Shaping an antibody against a Bacteroidales thioredoxin family protein

Our target is a thioredoxin family protein from a Bacteroidales bacterium, and the sequence we use may be just one domain of it. The site is a patch where loops, strands and helices meet. The binder is an antibody Fv.

The target sequence: MKRIIFIFVHLLFFTSLLSGQDFNQTTIDSKKQDTILIGYCTRTAFSSQPYSDWFLPEYKSYLPNSEVMSELKDAVSEELHIVVVFGSWCSDSKEQLPRFFTIIDKLSLYDDMIDIIAVDRKKQASDVDMTPYSIEKVPTFIFYKNGKEVGRIIETPHTTLENDMQLILKK

The starting antibody: VH: QVQLQESGPGLVAPSQSLSITCTVSGFPLEYYKINWVRQPPGKGLEWLGMIRQSGRTFYNSALKSRLSISKDNSKSQVFLKMNSLHTDDTARYYCARQRIFAMEYWGQGTTLTVSS VL: DIVLTQSPASLSASVGETVTITCRASGNIDNALAWYQQKQGKSPQLLVYYAKYLADGVPSRFSGSGSGTQYSLKINSLQPEDFGSYYCQHYGSIPTTFGGGTKLEIK

Co-folded model of the target and the binder:
């Protein structure tokens, strides 16, 4: 009796904690019928297959311009919030997303400054209202200061990611 | 299910200090900002301050000298402290969750009465 | 600090009417504006964020509009459950502030 109650209470407690997290969900890609990410993601999604296969090599090999990184480091502030919208099915996302995180990791930003949202080919994510982001192409990197959008990078940068970012944040 | 619930002392004498706890559930506290807002009886809403995900705090400039916000992510709790209370601090006190935009989820609030 | 001036302070209207509440900011807030509904004895509930987007579950008879320093909340075809107080709030700078509120009473 006591052992059953104890186990039941512990199971309910752990289940309640897990039910408060809806990260790294998956669905089936409508075109290729393989598994893709959908909705909010954490960085841990990119440490495991199949996503690590494209994420880790690009992340490790990208070398941001050090002069630009110094300018960018001076331009970041606690008001900054970045929304990253990508498709795990999208070749441009597979190229740019790891490069973006190489840059971010050199900036010492807090993880809570960045939302990562995976979308399907219709640019939708279940359980996430995509309307305020107005996404037409992926990847899209949206930069906010105090909830005000100050710029975005759509699909590929005009120059480099780090240079486009510092130009957006210096405004 | 996202929930925020405030708890506090209810009644406090003038010149004393207030401590109110916001207990959250259904989300990991470390991923969101928590705002504190008060509403005196029959009056409008007044922002008191906010604690960011990182733990950095910001305050209403008129009240900053009397306010302190802190949190404990492991307990899913946010704390509001206010010193040197006076009767004008009588209000309902709310905590509210924010990510990028507005305060999307609010607690039920707890009433503080400051009376001599 | 940005001051939000909300008008009218109170409003009476009949079911089925269309009402508009305005919110004027003392400086440009670039659509970083929200609207809340507060029914008597209840907590505020988010209606509109970023000036024009409806929060989840909010009926389409509500709409937000405006830019710069001038913003509005419109309620089409007023329903009995719409009575209560309405507040605008900006979050475009710190400190964030609220408007003075509008009490909507249904005739």
């Amino acid at each position: 009796m006591k052992r059953i109650i104890f186990i039941f209470v512990h199971l309910l407690f752990f289940t309640s904690l897990l039910s408060g997290q809806d990260f790294n969900q998956t669905t089936i890609d409508s075109k290729k019928q393989d598994t893709i990410l959908i909705g909010y993601c954490t960085r841990t999604a990119f440490s495991s297959q199949p996503y690590s296969d494209w994420f880790l090599p690009e992340y490790k090999s990208y070398l941001p311009n050090s002069e630009v990184m110094s300018e960018l480091k001076d331009a970041v502030s606690e008001e900054l919030h970045i929304v990253v919208v990508f498709g795990s099915w999208c070749s441009d996302s597979k190229e740019q997303l790891p490069r973006f995180f190489t840059i971010i990791d050199k900036l010492s930003l807090y993880d809570d400054m960045i939302d990562i949202i995976a979308v399907d080919r219709k640019k939708q994510a279940s359980d996430v209202d995509m309307t305020p982001y107005s996404i037409e192409k992926v990847p899209t990197f949206i930069f906010y200061k105090n909830g005000k959008e100050v710029g975005r990078i759509i699909e590929t940068p005009h120059t480099t990611l780090e240079n486009d970012m510092q130009l957006i944040l210096k405004k | 299910q996202v929930q925020l619930q405030e708890s506090g002392p209810g009644l406090v004498a003038p010149s004393q200090s207030l401590s109110i706890t916001c207990t959250v559930s259904g989300f990991p506290l470390e991923y969101y900002k928590i705002n504190w807002v008060r509403q005196p009886p029959g009056k409008g809403l007044e922002w008191l301050g906010m604690i960011r995900q990182s733990g950095r705090t910001f305050y209403n400039s008129a009240l900053k000298s009397r306010l302190s916000i802190s949190k404990d992510n492991s307990k899913s709790q946010v704390f509001l402290k206010m010193n040197s209370l006076h009767t004008d601090d009588t209000a309902r006190y709310y905590c509210a969750r924010q990510r990028i935009f507005a305060m999307e989820y609010w607690g039920q609030g707890t009433t503080l009465t400051v009376s001599s | 600090d940005i001051v939000l001036t909300q008008s009218p302070a109170s409003l009476s209207a009949s079911v089925g009417e269309t009402v508009t509440i305005t919110c004027r900011a003392s400086g440009n807030i670039d659509n970083a504006l929200a609207w809340y509904q507060q029914k008597q004895g209840k907590s505020p509930q988010l209606l509109v964020y970023y000036a024009k987007y409806l929060a989840d579950g909010v009926p389409s008879r509500f709409s937000g509009s405006g830019s710069g320093t001038q913003y509005s909340l419109k309620i089409n075809s007023l329903q009995p459950e719409d009575f209560g107080s309405y507040y605008c709030q900006h979050y475009g700078s710190i400190p964030t502030t609220f408007g003075g509120g509008t009490k909507l009473e249904i005739k």

Heavy-chain residues carry the prefix H:, light-chain residues L:, and target residues none. Numbering runs sequentially along each chain, without an antibody numbering scheme. Every structure is computed, and every verdict on binding is a prediction from those models, with nothing measured.

At the outset, the heavy chain reaches the target's acidic Glu78, Asp112 and Asp115 and the rings of Phe23, His81, Tyr110, Tyr133 and Tyr144. The light chain meets Asp129, Thr131, Pro132, Gly147 and Lys148. Each trial mutates the current lead and is compared with it.

We begin with glycine in place of L:Asp30 and asparagine in place of L:Tyr91. The aspartate forms a salt bridge with Lys148, and the tyrosine rests against Gly147. The pair outperforms the start in silico and becomes the current lead. L:Gly30 only grazes Lys148, but L:Asn91 hydrogen-bonds to Asn146 and makes a backbone-to-backbone bond with Gly147. Polar bonds to this loop may outweigh the lost salt bridge, although we cannot credit either mutation alone.

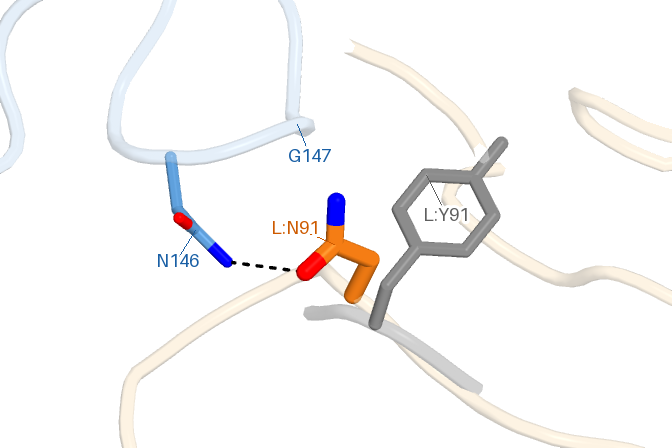
Asparagine in place of L:Tyr91 beside Asn146 and Gly147, with the old side chain gray, the new one orange and target residues blue. Throughout, dashed lines are the polar contacts of just the one model drawn; a bond that most other predictions lack is treated as absent in the text.

Trial 2 puts serine in place of L:Ala32, whose methyl group touches Gly147. This is a far poorer predicted binder, and we drop it. No reliable pose emerges. A hydroxyl may be awkward to accommodate in this version of the interface, but we have no contacts to confirm that.

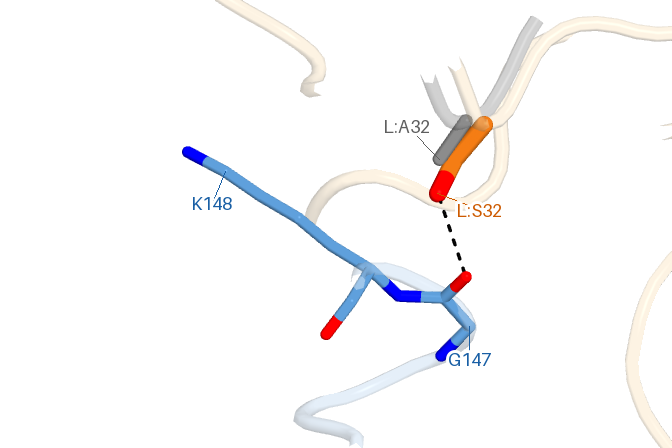
Serine in place of L:Ala32, with Gly147 and Lys148.

Next comes arginine in place of H:Tyr32, a CDR-H1 residue with no consistent target contact at this stage. The variant underperforms in silico and is set aside. The arginine finds no partner either. Elsewhere, H:Ile100 trades Tyr133 for Tyr144, and the salt bridges from H:Arg52 to Asp112 and H:Arg56 to Glu78 disappear. The cost seems indirect, perhaps through the way the neighboring loops sit.

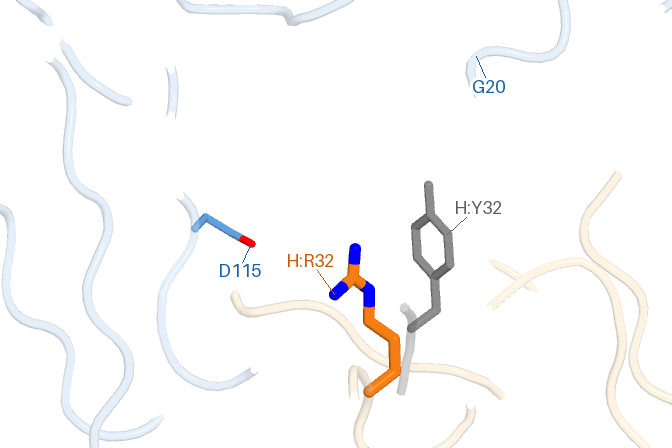
Arginine in place of H:Tyr32, with the target's Gly20 and Asp115.

Trial 4 combines asparagine in place of H:Tyr31, serine in place of H:Arg52 and asparagine in place of L:Ala32. The original residues respectively lie against Phe23, pair with Asp112 and touch Gly147. Together the mutations are predicted to destabilize the complex greatly, and none is kept. The antibody has no dependable placement. Giving up both an aromatic contact and a charge pair could explain this, but the blame cannot be divided.

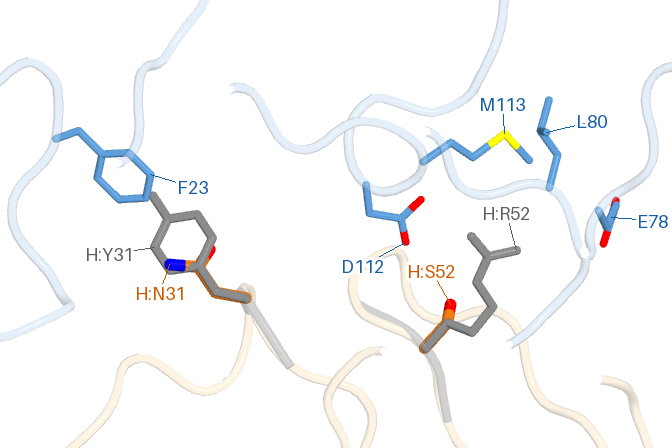
Asparagine in place of H:Tyr31 and serine in place of H:Arg52, overlaid on the earlier pose near Phe23, Glu78, Leu80, Asp112 and Met113.

Now take serine in place of L:Thr96, in CDR-L3, where the threonine makes no sustained contact with the target. The result is a far better predicted binder and our new current lead. The serine makes none either, yet the pose shifts. H:Tyr32 now packs against Asp22 and hydrogen-bonds to it, and H:Lys33 bonds to the backbone of Asp112. Meanwhile H:Phe101 leaves Pro132 and Tyr133, and L:Asn91 loses its backbone bond to Asn146. Removing a methyl group may let the loops settle differently, though local contacts do not explain the gain.

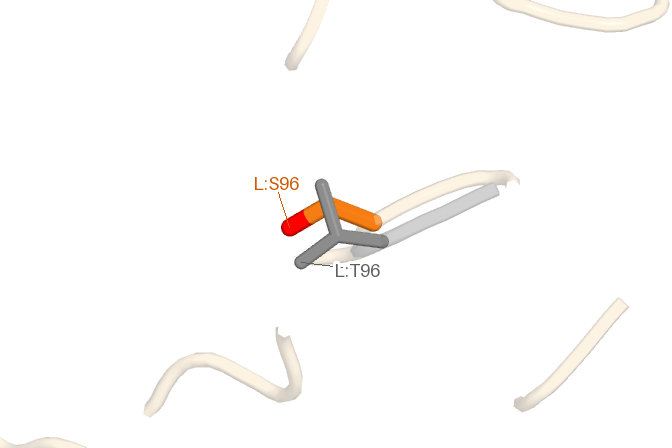
Serine in place of L:Thr96, with the old binder overlaid on the new pose and no target residue near enough to draw.

In trial 6 we have arginine in place of H:Tyr31, which sits against Phe23 and Thr42. Predicted binding is poorer, so the tyrosine stays. Arginine reaches the same residues, so the contacts alone do not show why. A flat ring probably suits the surface of Phe23 better than a flexible, charged chain does.

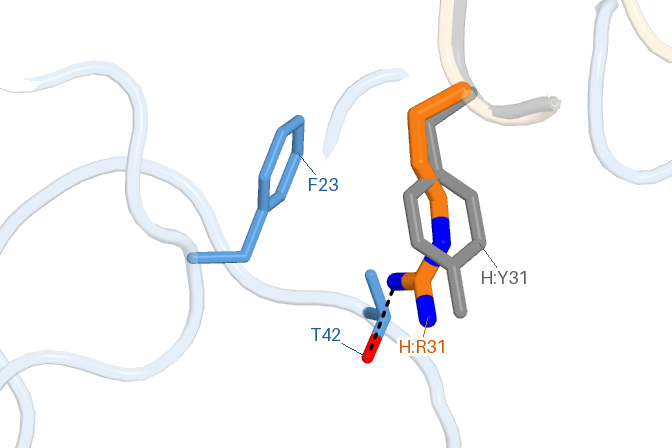
Arginine in place of H:Tyr31 beside Phe23 and Thr42, with the old binder overlaid on the new pose.

Trial 7 moves to CDR-H2, with histidine in place of H:Arg52. In the current lead, this arginine forms salt bridges with Glu78 and Asp112 and also packs against the latter. The variant underperforms badly in silico and is discarded, with no convincing pose. Histidine is shorter and mostly neutral, so it likely cannot serve these acids as arginine does. That also fits the earlier combination with serine here.

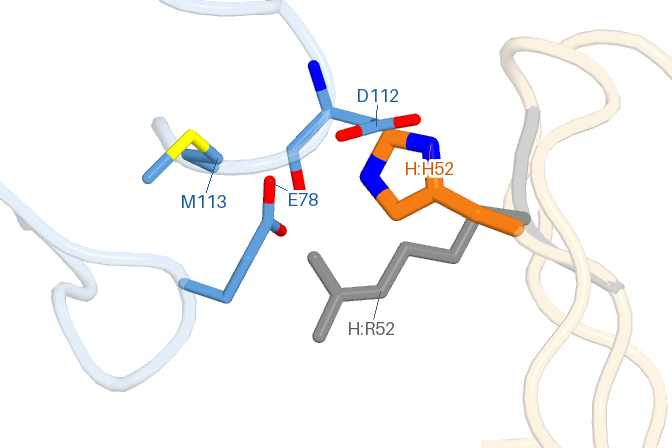
Histidine in place of H:Arg52, overlaid on the earlier pose with Glu78, Asp112 and Met113.

Then we try arginine in place of H:Phe101, the CDR-H3 ring that lies against Tyr144 and Gly147. This is predicted to destabilize the complex severely, and we keep the phenylalanine. The model cannot settle on a binding position. Presumably this spot prefers a nonpolar ring to a charge that must shed water to enter it.

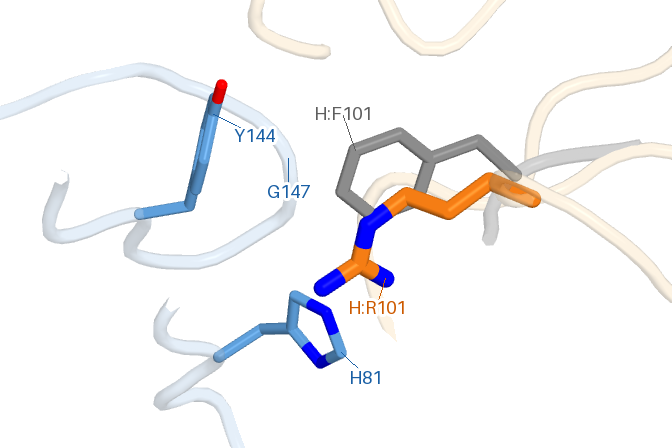
Arginine in place of H:Phe101, overlaid on the earlier pose with His81, Tyr144 and Gly147.

Trial 9 puts aspartate in place of H:Ser54, which hydrogen-bonds to Asp112 through both its backbone and its side chain. We get a much poorer predicted binder, and the current lead stands. No trustworthy pose is found. The likely trouble is that a hydroxyl able to donate a hydrogen bond becomes a negative charge beside another negative charge.

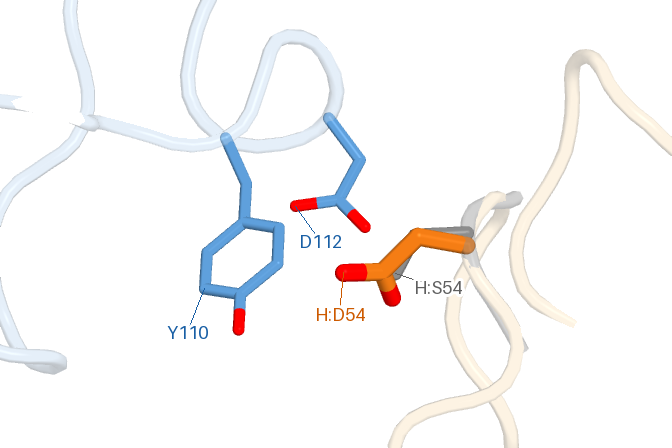
Aspartate in place of H:Ser54, overlaid on the earlier pose with Tyr110 and Asp112.

Over in CDR-L3, we place lysine where L:Gly92 was. The glycine bonds backbone to backbone with Gly147. In silico the mutant underperforms by a wide margin and is not retained. Its pose is uncertain. Such a close approach of two backbones may leave little room for a long side chain, and nearby Lys148 could repel the added charge.

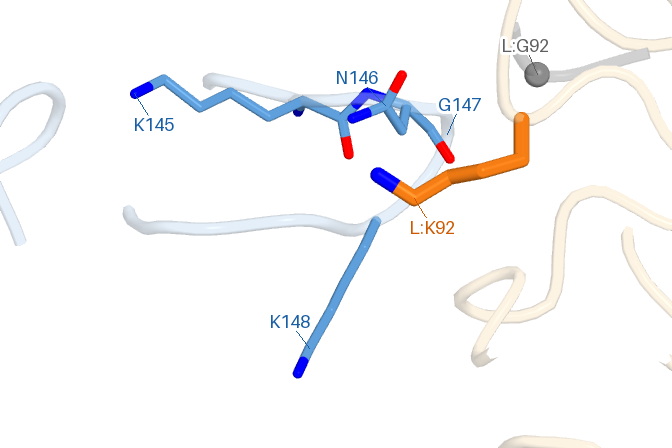
Lysine in place of L:Gly92, overlaid on the earlier pose with Lys145, Asn146, Gly147 and Lys148.

Trial 11 uses glutamine in place of H:Arg56, which forms salt bridges with Glu78 and Asp112 and leans on Tyr110. The complex is predicted to be strongly destabilized, so the arginine remains. There is no reliable pose to inspect. Glutamine can still make hydrogen bonds, which suggests that polarity is not enough without arginine's charge and reach.

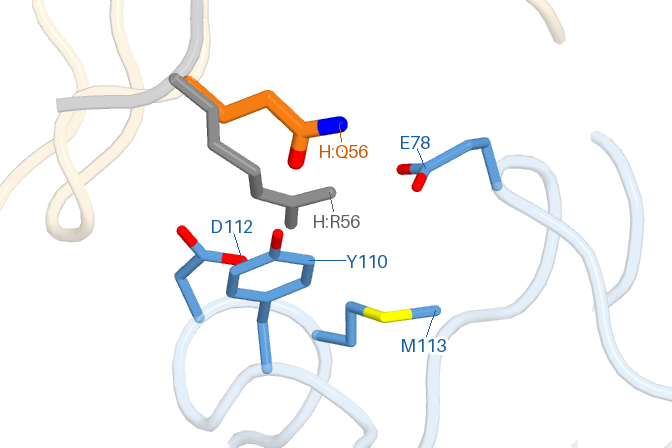
Glutamine in place of H:Arg56, overlaid on the earlier pose with Glu78, Tyr110, Asp112 and Met113.

At the same position, trial 12 offers leucine in place of H:Arg56, again starting from those salt bridges and the Tyr110 contact. It is a far poorer predicted binder and is dropped, again without a clear placement. Leucine could in principle pack against a tyrosine, but it offers the acids nothing. Both replacements point toward a need for a long, positive side chain.

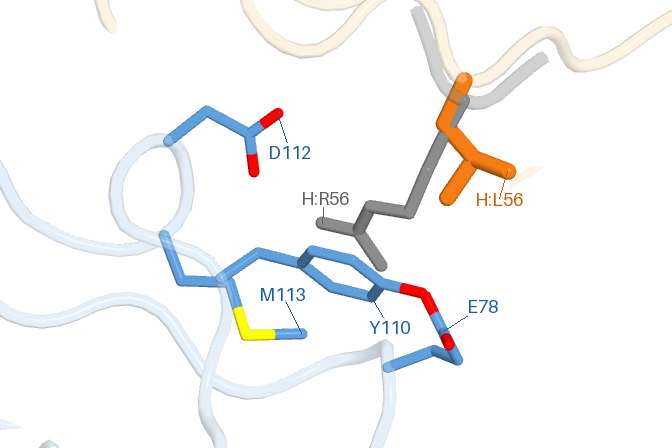
Leucine in place of H:Arg56, with Glu78, Tyr110, Asp112 and Met113.

Trial 13 brings serine in place of L:Ala32, valine in place of L:Ala51 and threonine in place of L:Ile94. Of the originals, only L:Ala32 regularly touches the target, at Gly147. The set heavily underperforms in silico and is not adopted. No dependable pose results. The bulkier valine might crowd the light-chain loops, but the cause is unresolved.

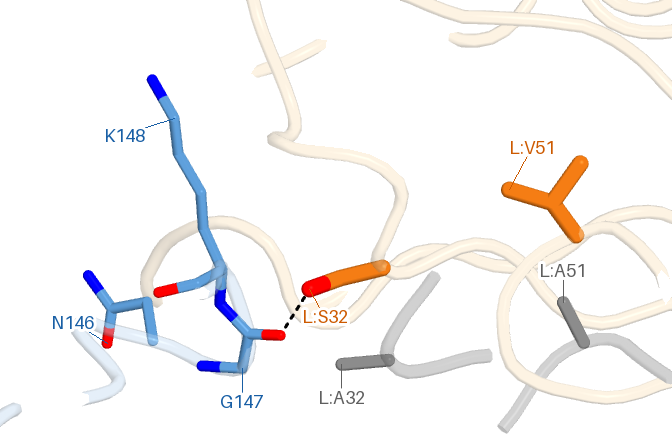
Serine in place of L:Ala32 and valine in place of L:Ala51, with Asn146, Gly147 and Lys148.

Next is tyrosine in place of H:Phe58, which only brushes Glu78. Adding this hydroxyl gives a much poorer predicted binder, and we leave it behind. The model yields no credible pose, and so faint an original contact does not account for so large an effect.

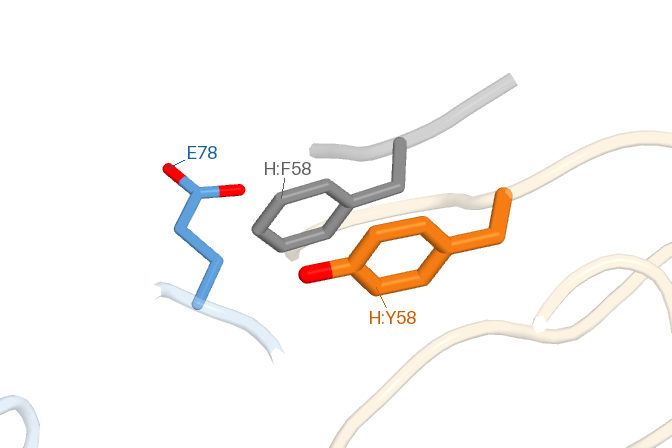
Tyrosine in place of H:Phe58, with Glu78.

Trial 15 combines leucine in place of H:Met103, serine in place of L:Ala32 and threonine in place of L:Ile94. The alanine touches Gly147, while the other two have no lasting target contact. This combination is predicted to stabilize the complex, and all three enter the current lead. L:Ser32 keeps the Gly147 contact, H:Leu103 and L:Thr94 stay off the target, and H:Phe101 gains packing against His81. Notice that both light-chain mutations also appeared in trial 13, and the serine alone in trial 2. Their effect appears to depend on their surroundings. The leucine may adjust CDR-H3, but it is never tested alone.

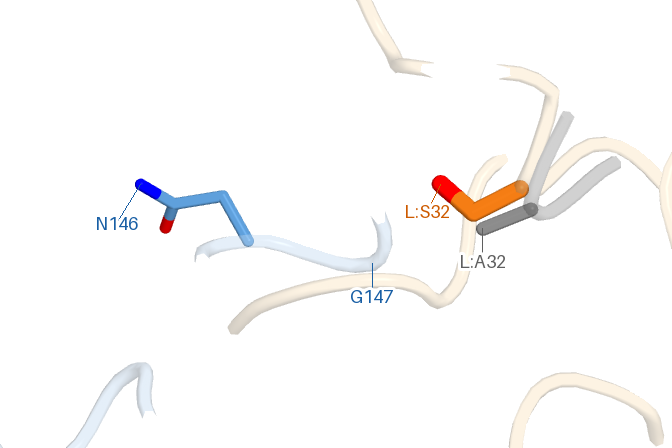
Serine in place of L:Ala32, with Asn146 and Gly147.

Trial 16 puts isoleucine in place of H:Ala102, a CDR-H3 residue without a steady target partner. The variant outperforms the current lead in silico and takes over. The isoleucine has no steady partner either, but H:Ile100 now packs against Val83. L:Tyr50 exchanges a hydrogen bond to the Gly147 backbone for one to Tyr133, and gains packing against Pro132. The larger side chain may brace the surrounding loops from within the antibody.

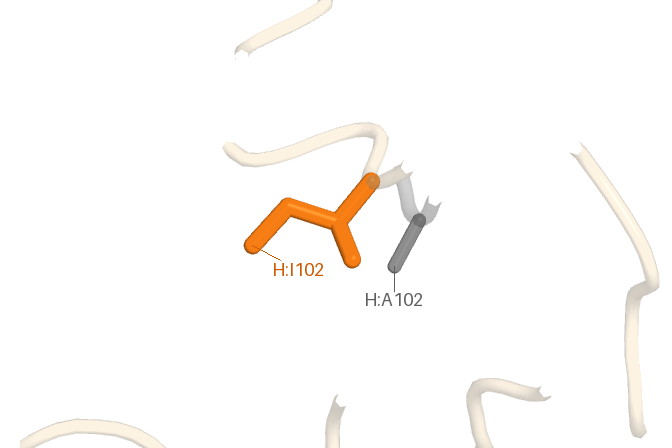
Isoleucine in place of H:Ala102, with no target residue near enough to draw.

Trial 17 has glutamine in place of H:Tyr32, tyrosine in place of H:Phe101 and alanine in place of L:Asp56. H:Tyr32 bonds to Asp22 and packs against it and Phe23, H:Phe101 touches His81, Tyr144 and Gly147, and L:Asp56 has no regular contact. The outcome is a far poorer predicted binder, and the current lead holds. The pose shifts, and H:Gln32 does not engage the target. H:Tyr101 hydrogen-bonds to His81 and still touches it and Gly147, but loses Tyr144. H:Arg99 gains a salt bridge with Asp22, while H:Ile100 leaves Val83 and L:Ser32 leaves Gly147. The new polar bonds apparently do not repay the lost packing, though no single mutation can be blamed.

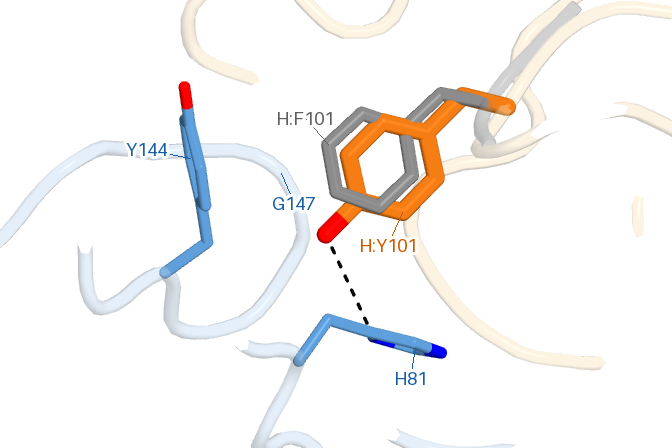
Tyrosine in place of H:Phe101, with His81, Tyr144 and Gly147.

The best design overall is therefore the one from trial 16, a far better predicted binder than the start, with a confidently modelled interface. It carries H:Ile102, H:Leu103, L:Gly30, L:Ser32, L:Asn91, L:Thr94 and L:Ser96.

Its sequence: VH: QVQLQESGPGLVAPSQSLSITCTVSGFPLEYYKINWVRQPPGKGLEWLGMIRQSGRTFYNSALKSRLSISKDNSKSQVFLKMNSLHTDDTARYYCARQRIFILEYWGQGTTLTVSS VL: DIVLTQSPASLSASVGETVTITCRASGNIGNSLAWYQQKQGKSPQLLVYYAKYLADGVPSRFSGSGSGTQYSLKINSLQPEDFGSYYCQHNGSTPSTFGGGTKLEIK

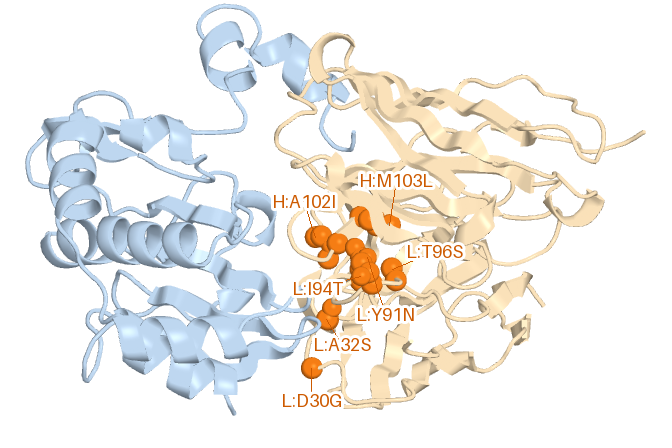
The whole final complex, with the target pale blue, the binder pale orange and side chains that differ from the start as orange spheres.

So what does this target want? At Glu78 and Asp112, the predictions favor long, positive side chains at H:Arg52 and H:Arg56, with a small hydrogen-bond donor at H:Ser54. They favor aromatic rings at H:Tyr31 and H:Tyr32, against Phe23, Thr42 and Asp22, with H:Arg97 also pairing with Asp22. In CDR-H3 they favor nonpolar packing, with H:Ile100 on Val83 and H:Phe101 on His81, Tyr144 and Gly147. Small residues, L:Gly92 and L:Ser32, lie closest to Gly147 in the light chain, while L:Tyr49, L:Tyr50 and L:Tyr53 cover Asp129 and the stretch from Thr131 to Tyr133.

The predictions argue against neutralizing the CDR-H2 arginines, putting an acid beside Asp112, replacing the contacting rings with charges, lengthening L:Gly92 to lysine or adding a hydroxyl to H:Phe58. They also favor exploring positions just off the interface, since L:Ser96 and H:Ile102 each improve predicted binding without steadily touching the target.